The target is a BrnT family toxin from Coraliomargarita sinensis.

Target sequence: MYGDYEWHEPKNTLNRKKHGIDFREAVSVFDDERVMFFHDEKHSTTEDRFYAVGRMANGEIITVRFTMRERVRIFGANKVRKHRKYYEGETAY

Starting nanobody, numbered sequentially along the chain: QVQLQESGGGLVQAGGSLRLSCAVSGITVSTAMLYWYRQAPGKQRELVAIIFIDGTIYYADSAKGRFTISRDNTKNTVYLQMDNLKPEDTAVYYCNAWRKGRSYWGQGTQVTVSS

Computed backbone of the complex, before any changes:
Amino acid sequence: MYGDYEWHEPKNTLNRKKHGIDFREAVSVFDDERVMFFHDEKHSTTEDRFYAVGRMANGEIITVRFTMRERVRIFGANKVRKHRKYYEGETAY
Amino acid sequence: QVQLQESGGGLVQAGGSLRLSCAVSGITVSTAMLYWYRQAPGKQRELVAIIFIDGTIYYADSAKGRFTISRDNTKNTVYLQMDNLKPEDTAVYYCNAWRKGRSYWGQGTQVTVSS
Repeated sequence: MYGDYEWHEPKNTLNRKKHGIDFREAVSVFDDERVMFFHDEKHSTTEDRFYAVGRMANGEIITVRFTMRERVRIFGANKVRKHRKYYEGETAY
Repeated sequence: QVQLQESGGGLVQAGGSLRLSCAVSGITVSTAMLYWYRQAPGKQRELVAIIFIDGTIYYADSAKGRFTISRDNTKNTVYLQMDNLKPEDTAVYYCNAWRKGRSYWGQGTQVTVSS
């Protein structure tokens, strides 16, 4: 457990190896006042999945994939060019 | 200090309606992800509905078509309108907020649906 977030640590290890992003750092996206949220209908078959698009504390714009349990359960974090474009176009407020 | 206070629960006959309210203080509802969980005796907590920060709404399958989540930014209040209630909806309903990596929980309000 990490604060009010949770994840399976092997998933975090794989995410660091594959994408260079640690979930401990990725969750800073939820602190971004301009964070955007989406329901992932394609992958919501047995359990609803969501993703957040926002800026990490290090300044990079990333996509954080999560489910809603008692805590926010993180299962992926990576850069997605299309989502970054959404964020940059939608943050004009 | 962030506080969430639910009201509107009670006893209702099957087929009836209830409107739950959640008065929020300490944060502005438009800056938070707001959601309702419910928990029946002997069961795991179940997500019912979410309003995300950007206003996007999600409903669990058990709630679709019968429940409506909404927020009133001027009253800083979140609502759950529950229609066509069934005995299976009997549970404690919790209003919840998520903001900046912190979760906030109400104490819950009991909803009991009699057959």

The structures and effects on binding described here are all computed, so treat them as plausible estimates rather than measurements.

The first mutant, T56I in CDR2, ranks far lower than the starting design, which serves as the reference. The original threonine only grazes target F37, and with isoleucine the nanobody cannot be placed reliably on the target. The swap removes a hydroxyl and adds a little bulk, but so faint a contact does not explain so large a drop.

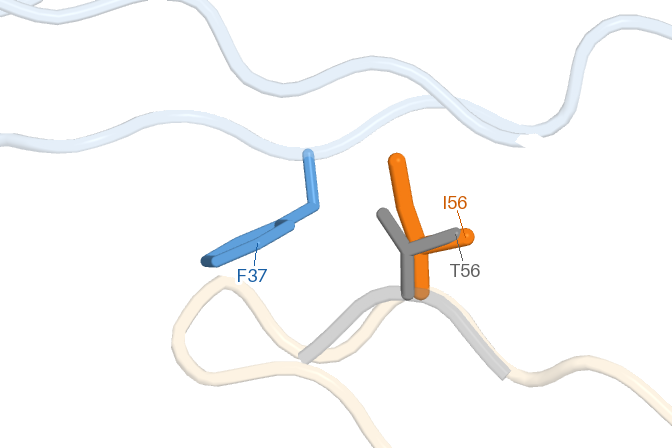
T56I beside target F37, with the mutant overlaid on the earlier design's pose, the old side chain gray, the new one orange and target residues blue. In every panel, a dashed line is a polar contact in that particular model; only those that persist from model to model count as bonds in the text.

Combining F52L in CDR2 with S103Y in CDR3 also ranks far lower. In the reference, F52 nestles against an aromatic cluster of target F37, F50 and F66, while S103 hydrogen-bonds to target D4 through both backbone and side chain. The mutant has no trustworthy binding geometry. Losing the ring at 52 or adding one at 103 could be responsible.

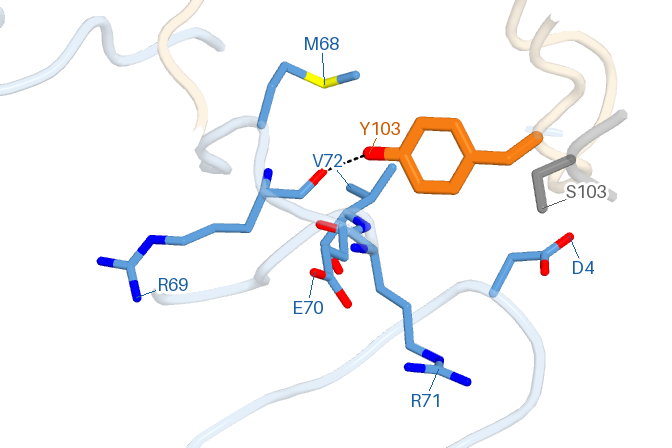
S103Y with target D4 and the stretch from M68 to V72.

W98F, in CDR3, ranks higher and becomes the reference. Phenylalanine rests against the same target residues as tryptophan, D4, Y5 and V72, and elsewhere binder M33 gains contact with target F37. The smaller ring may let the surfaces settle together more comfortably while still covering this patch.

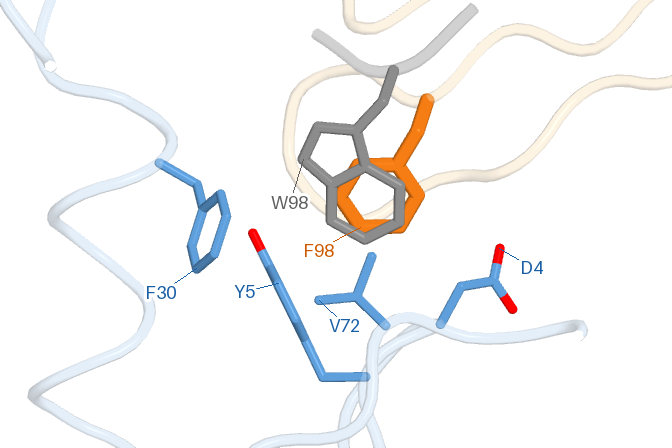
W98F among target D4, Y5, F30 and V72.

With M33W in CDR1, the design ranks far higher. Methionine touches target F37 and M68, whereas tryptophan keeps both and also reaches F30, F66 and V72. Its broad, rigid indole probably fills a hydrophobic region that the slender methionine leaves partly open. Binder L47 also comes against target M68, and binder T56 against target F37. This mutant is the new reference.

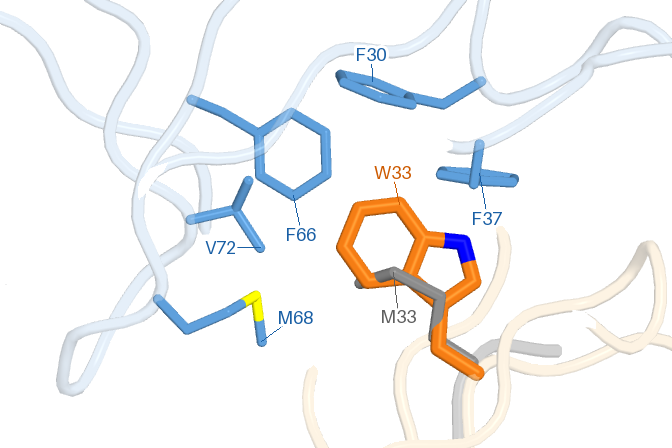
M33W surrounded by target F30, F37, F66, M68 and V72.

The next mutant pairs Y35T in CDR1 with Y58H in CDR2 and ranks higher, so both mutations join the reference. Y35 leans on target M68, which the shorter threonine hardly reaches. Histidine at 58 does what tyrosine did, lying against target H39, D48 and F50 and hydrogen-bonding to D48. Binder framework residue Y37 loses its hydrogen bond to the backbone of target R69. These contacts offer no clear reason for the gain, and neither mutation can be credited alone.

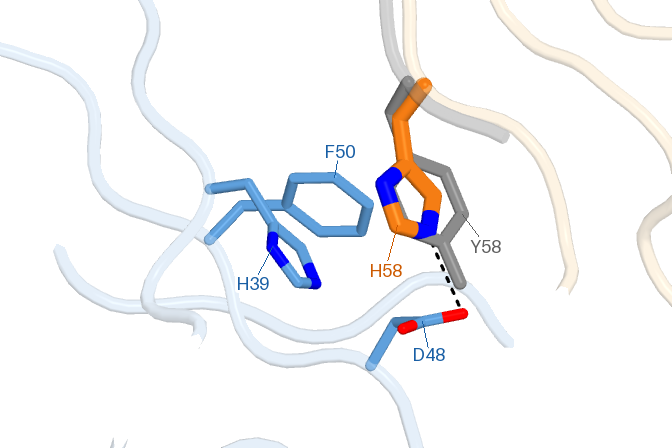
Y58H next to target H39, D48 and F50.

T35S ranks about level with the reference, so threonine stays. The marginal contact with target M68 disappears, and serine finds no stable partner. Elsewhere, binder Y37 recovers its bond to the target R69 backbone, and binder R45 and L47 meet target E70 and F50, respectively. Extra contacts in a model evidently need not make a better design.

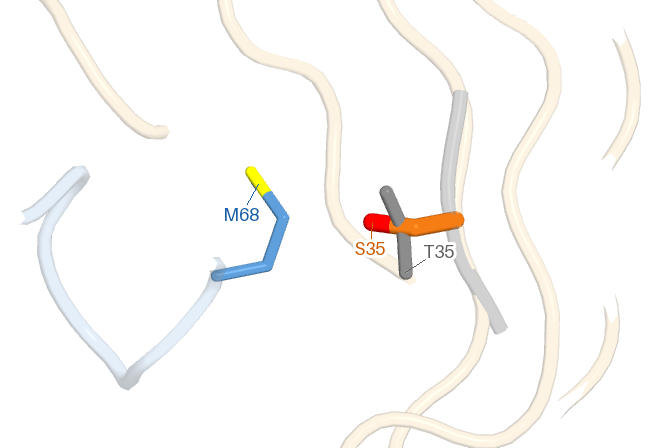
T35S shown with target M68.

Introducing D54P into CDR2 makes the design rank lower. The aspartate lies along target M36 and F37 and hydrogen-bonds to the F37 backbone, while proline merely brushes target V35. Its neighbours suffer too: I53 loses target V35 and F37, and T56 loses its own bond to the F37 backbone. Proline restricts the backbone and has no amide hydrogen, so it plausibly disturbs how the whole loop meets this target strand.

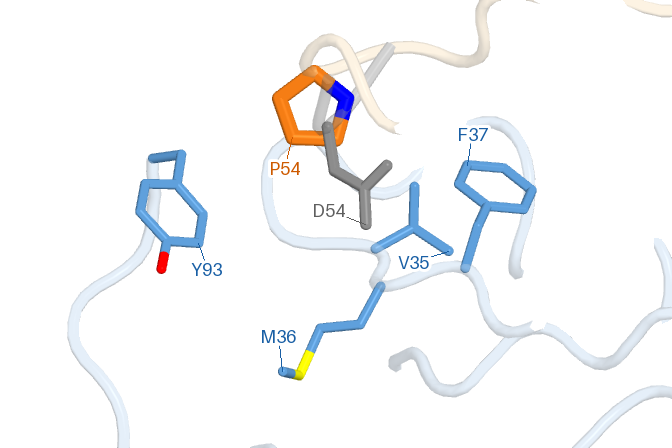
D54P with target V35, M36, F37 and Y93.

The CDR3 mutation K100Q leaves the ranking essentially unchanged and is not kept. Although K100 forms a salt bridge with target E33 in the starting design, in the current reference it only skims target D31, as does glutamine. The positive charge seems to contribute little in this arrangement.

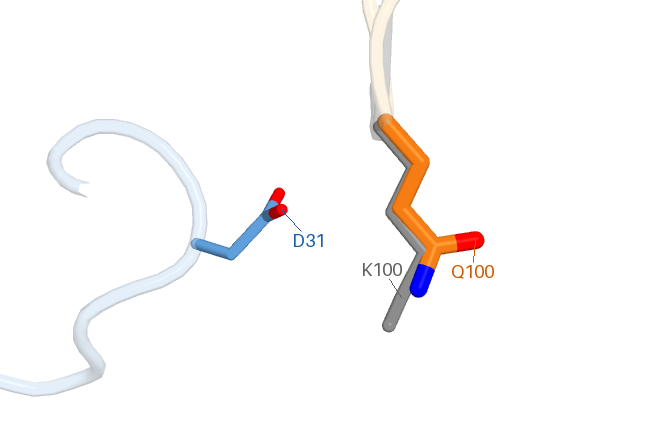
K100Q near target D31.

S103E ranks lower than the reference. Both serine and glutamate sit against target D4 and hydrogen-bond to it through their backbone. Glutamate, however, brings a negative charge close to that aspartate, so repulsion is the likely cost.

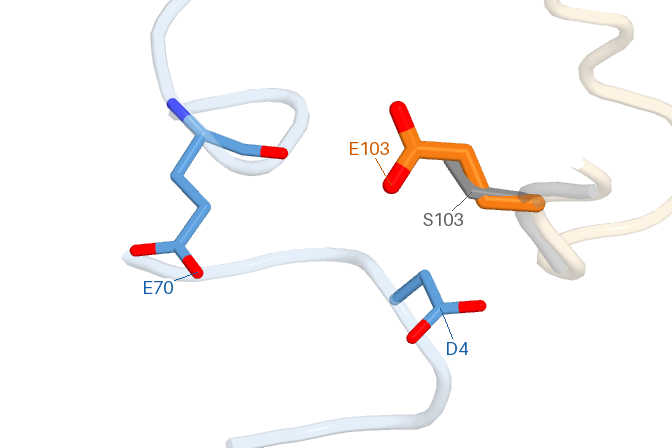
S103E with target D4 and E70.

The mutant carrying I50H, in CDR2, ranks far lower. Either side chain contacts target M68, but with histidine, binder I53 comes away from target V35 and F37, and binder D54 from target M36. A flat, polar imidazole is probably a poorer partner for methionine than an aliphatic side chain, and the mismatch appears to spread along the loop.

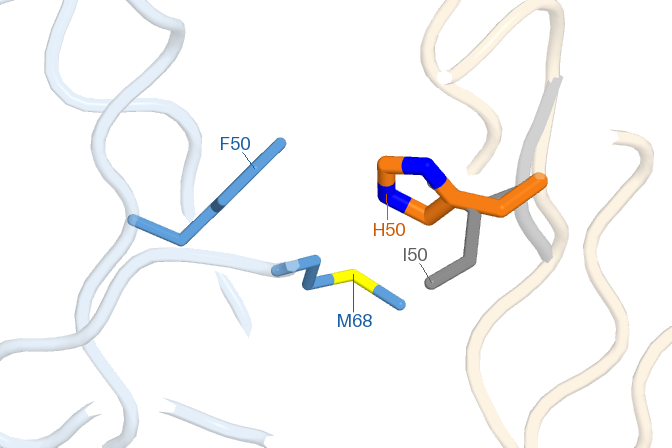
I50H beside target F50 and M68.

Together, D54Y and T56W rank far lower. In the reference, D54 and T56 both hydrogen-bond to the backbone of target F37, and both bonds are lost. Tyrosine instead touches target E33 and bonds to its backbone, while tryptophan spreads over target F37, F38, H39 and F50. Binder I53 also loses target V35, although binder Y37 and W105 pick up target R69 and E70. The added surface apparently cannot replace the original fit along the strand, but each mutation's share is unknown.

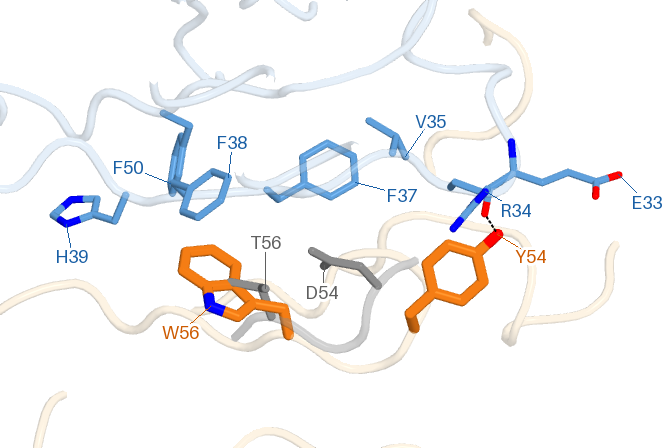
D54Y and T56W with target residues including E33, F37, F38, H39 and F50.

R102N with S103D, both in CDR3, ranks far lower as well. Position 102 has only glancing contact with target D4 before and after. Aspartate at 103 keeps the backbone hydrogen bond to D4, but loses serine's close fit and sets like charges side by side. That echoes S103E, and removing the neighbouring arginine may worsen the electrostatics, though its effect is not isolated.

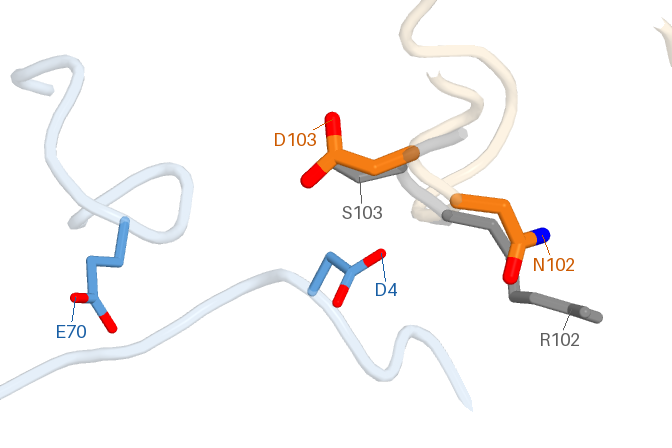
R102N and S103D with target D4 and E70.

On its own, F52V ranks far lower. Of the target's F37, F50 and F66 cluster, valine reaches only F37. Binder W33 also loses target V72, and binder I53 and D54 lose target V35 and M36, with only a new contact between binder F98 and target F30 in return. Being hydrophobic seems insufficient at 52, where the reach and flat face of a ring probably matter.

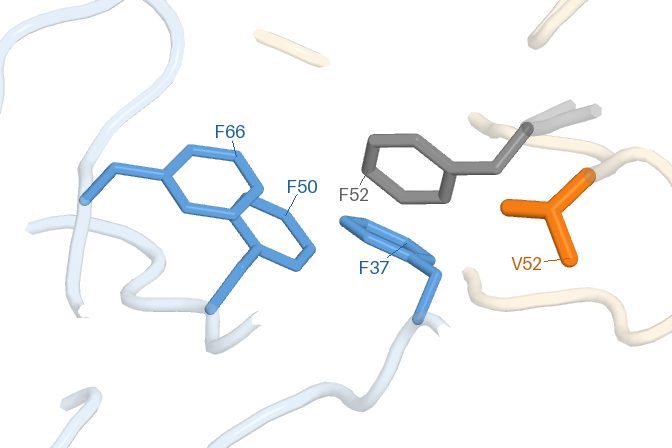
F52V facing target F37, F50 and F66.

H58Y plus F98W, which restores the starting residues at both sites, ranks far lower. Tyrosine keeps histidine's contacts, including the hydrogen bond to target D48. Tryptophan holds on to target Y5 and V72 but loses D4. Meanwhile binder L47 leaves target M68, and binder I50 gains target F50. The direction agrees with the earlier results for the smaller rings, but these modest shifts do not account for the size of the drop.

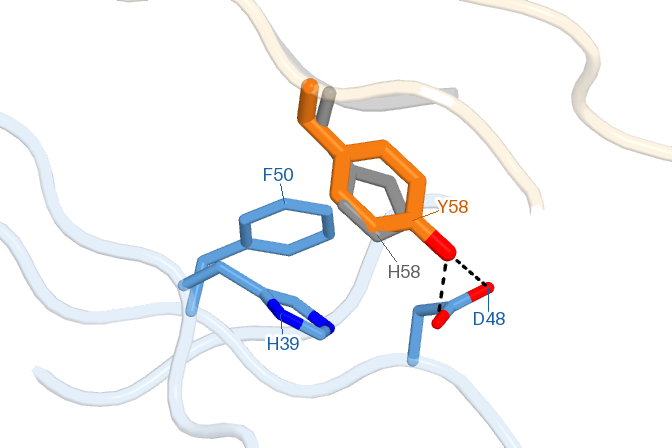
H58Y next to target H39, D48 and F50.

W33Y ranks far below the reference. Tyrosine still meets target F30 and F37 and adds a hydrogen bond to the F30 backbone, but it gives up F66, M68 and V72. Binder I53 loses target F37 too, and new contacts from binder Y37 and W105 to target R69 and E70 do not compensate. Tryptophan's advantage therefore seems to lie in spanning the whole hydrophobic patch.

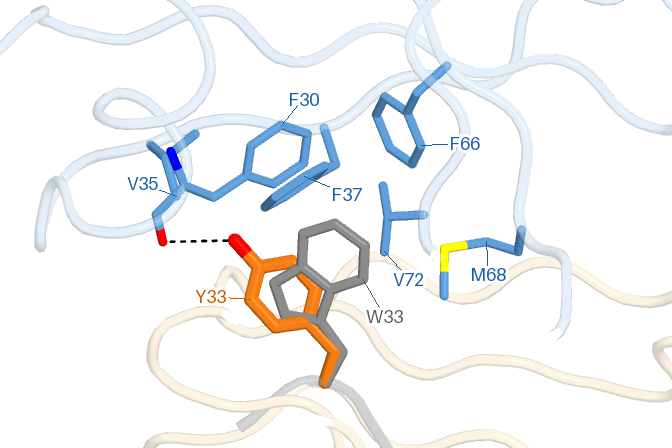
W33Y with target F30, V35, F37, F66, M68 and V72.

When F52L is paired with G101Y in CDR3, the mutant ranks far lower. The reference has F52 on the target's aromatic cluster and a backbone-to-backbone hydrogen bond between binder G101 and target D4. The mutant's placement is too uncertain to read new contacts from. Tyrosine may strain a loop shape that suits glycine, but the other mutant containing F52L also lacks a reliable placement, so G101Y cannot be singled out.

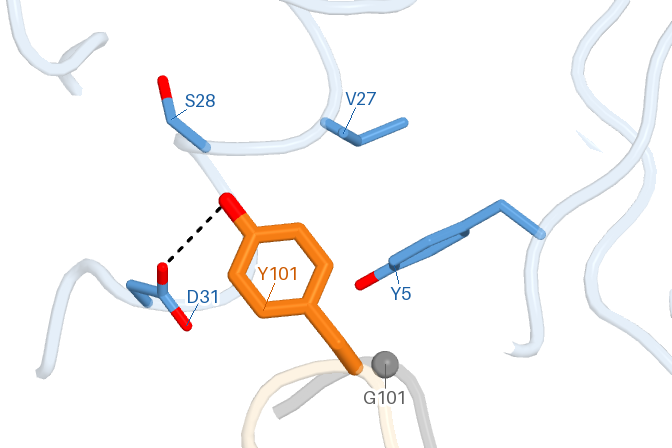
G101Y with target Y5, V27, S28 and D31.

The double mutant F98Q and S103N ranks far lower. Glutamine makes only faint contact with target Y5 and V72, where phenylalanine sits firmly against both and against D4. Binder T56 also stops leaning on target F37. Asparagine preserves serine's contact and backbone bond with target D4, which makes the lost ring the likelier cause without proving it.

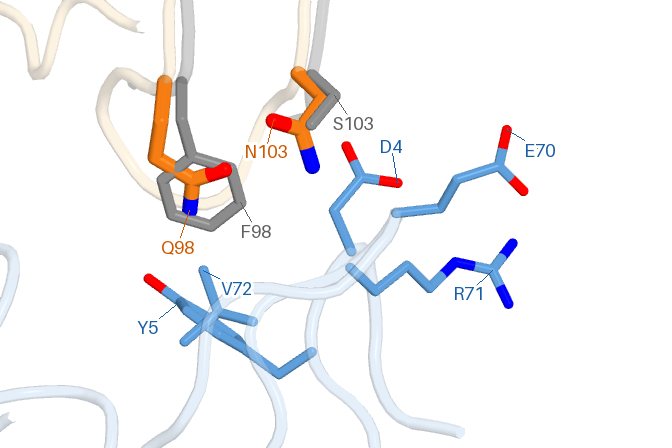
F98Q and S103N with target D4, Y5, E70, R71 and V72.

Making W33M and T56D together gives a design that ranks far lower. Methionine retains only target M68 from tryptophan's broad footprint, and aspartate loses threonine's bond to the target F37 backbone, scarcely touching that residue. Binder L47 loses target M68, while binder Y37 and W105 gain target R69 and E70. Undoing M33W probably costs a good deal, given its earlier effect alone, but T56D may add to the loss.

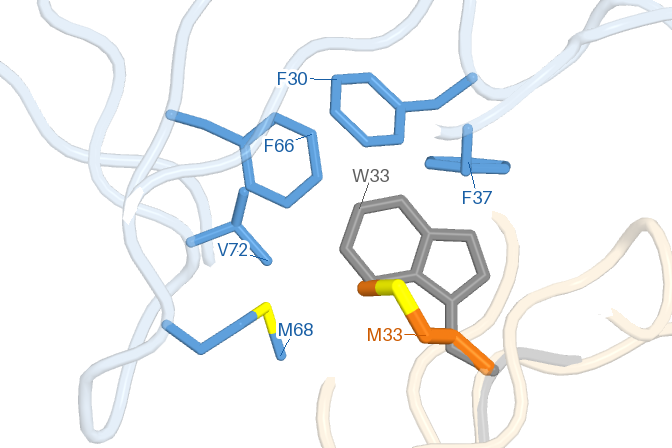
W33M among target F30, F37, F66, M68 and V72.

The best design overall is the reference carrying M33W, Y35T, Y58H and W98F. It ranks far higher than the starting nanobody, and its interface is predicted with confidence.

Final sequence: QVQLQESGGGLVQAGGSLRLSCAVSGITVSTAWLTWYRQAPGKQRELVAIIFIDGTIHYADSAKGRFTISRDNTKNTVYLQMDNLKPEDTAVYYCNAFRKGRSYWGQGTQVTVSS

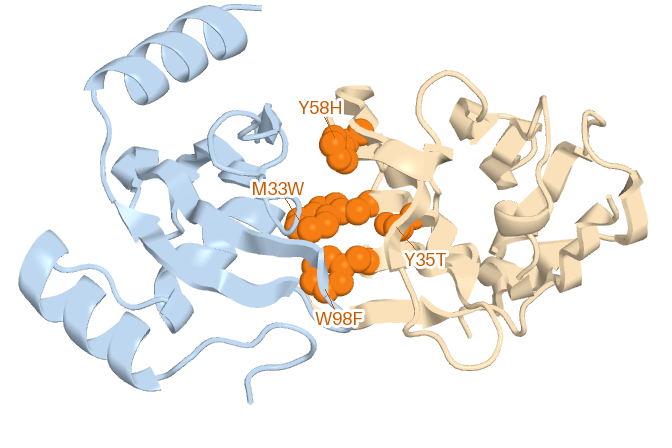
The final complex, with the target pale blue, the binder pale orange and the side chains that differ from the start as orange spheres.

Against this target, the predictions favor a binder that covers the hydrophobic face with well-sized aromatic side chains. That means tryptophan at binder position 33 to span target F30, F37, F66, M68 and V72, phenylalanine at 52 for target F37, F50 and F66, and phenylalanine rather than tryptophan at 98 for target D4, Y5 and V72. Aliphatic binder residues complete the cover, with L47 and I50 on target M68, and I53 on target V35 and F37.

Around that core, they favor compact residues that can hydrogen-bond: binder D54 and T56 to the target F37 backbone, binder G101 and S103 through their backbones to target D4, and binder H58 to target D48, although H58's benefit is seen only alongside T35. The binder tolerates serine at 35 and glutamine at 100. The changes to avoid, by the same predictions, are smaller side chains at 33 or 52, histidine at 50, proline at 54, isoleucine at 56 and negative charge at 103. Bulky aromatics at 54 and 56 and glutamine at 98 also look unfavorable, though that evidence comes only from double mutants.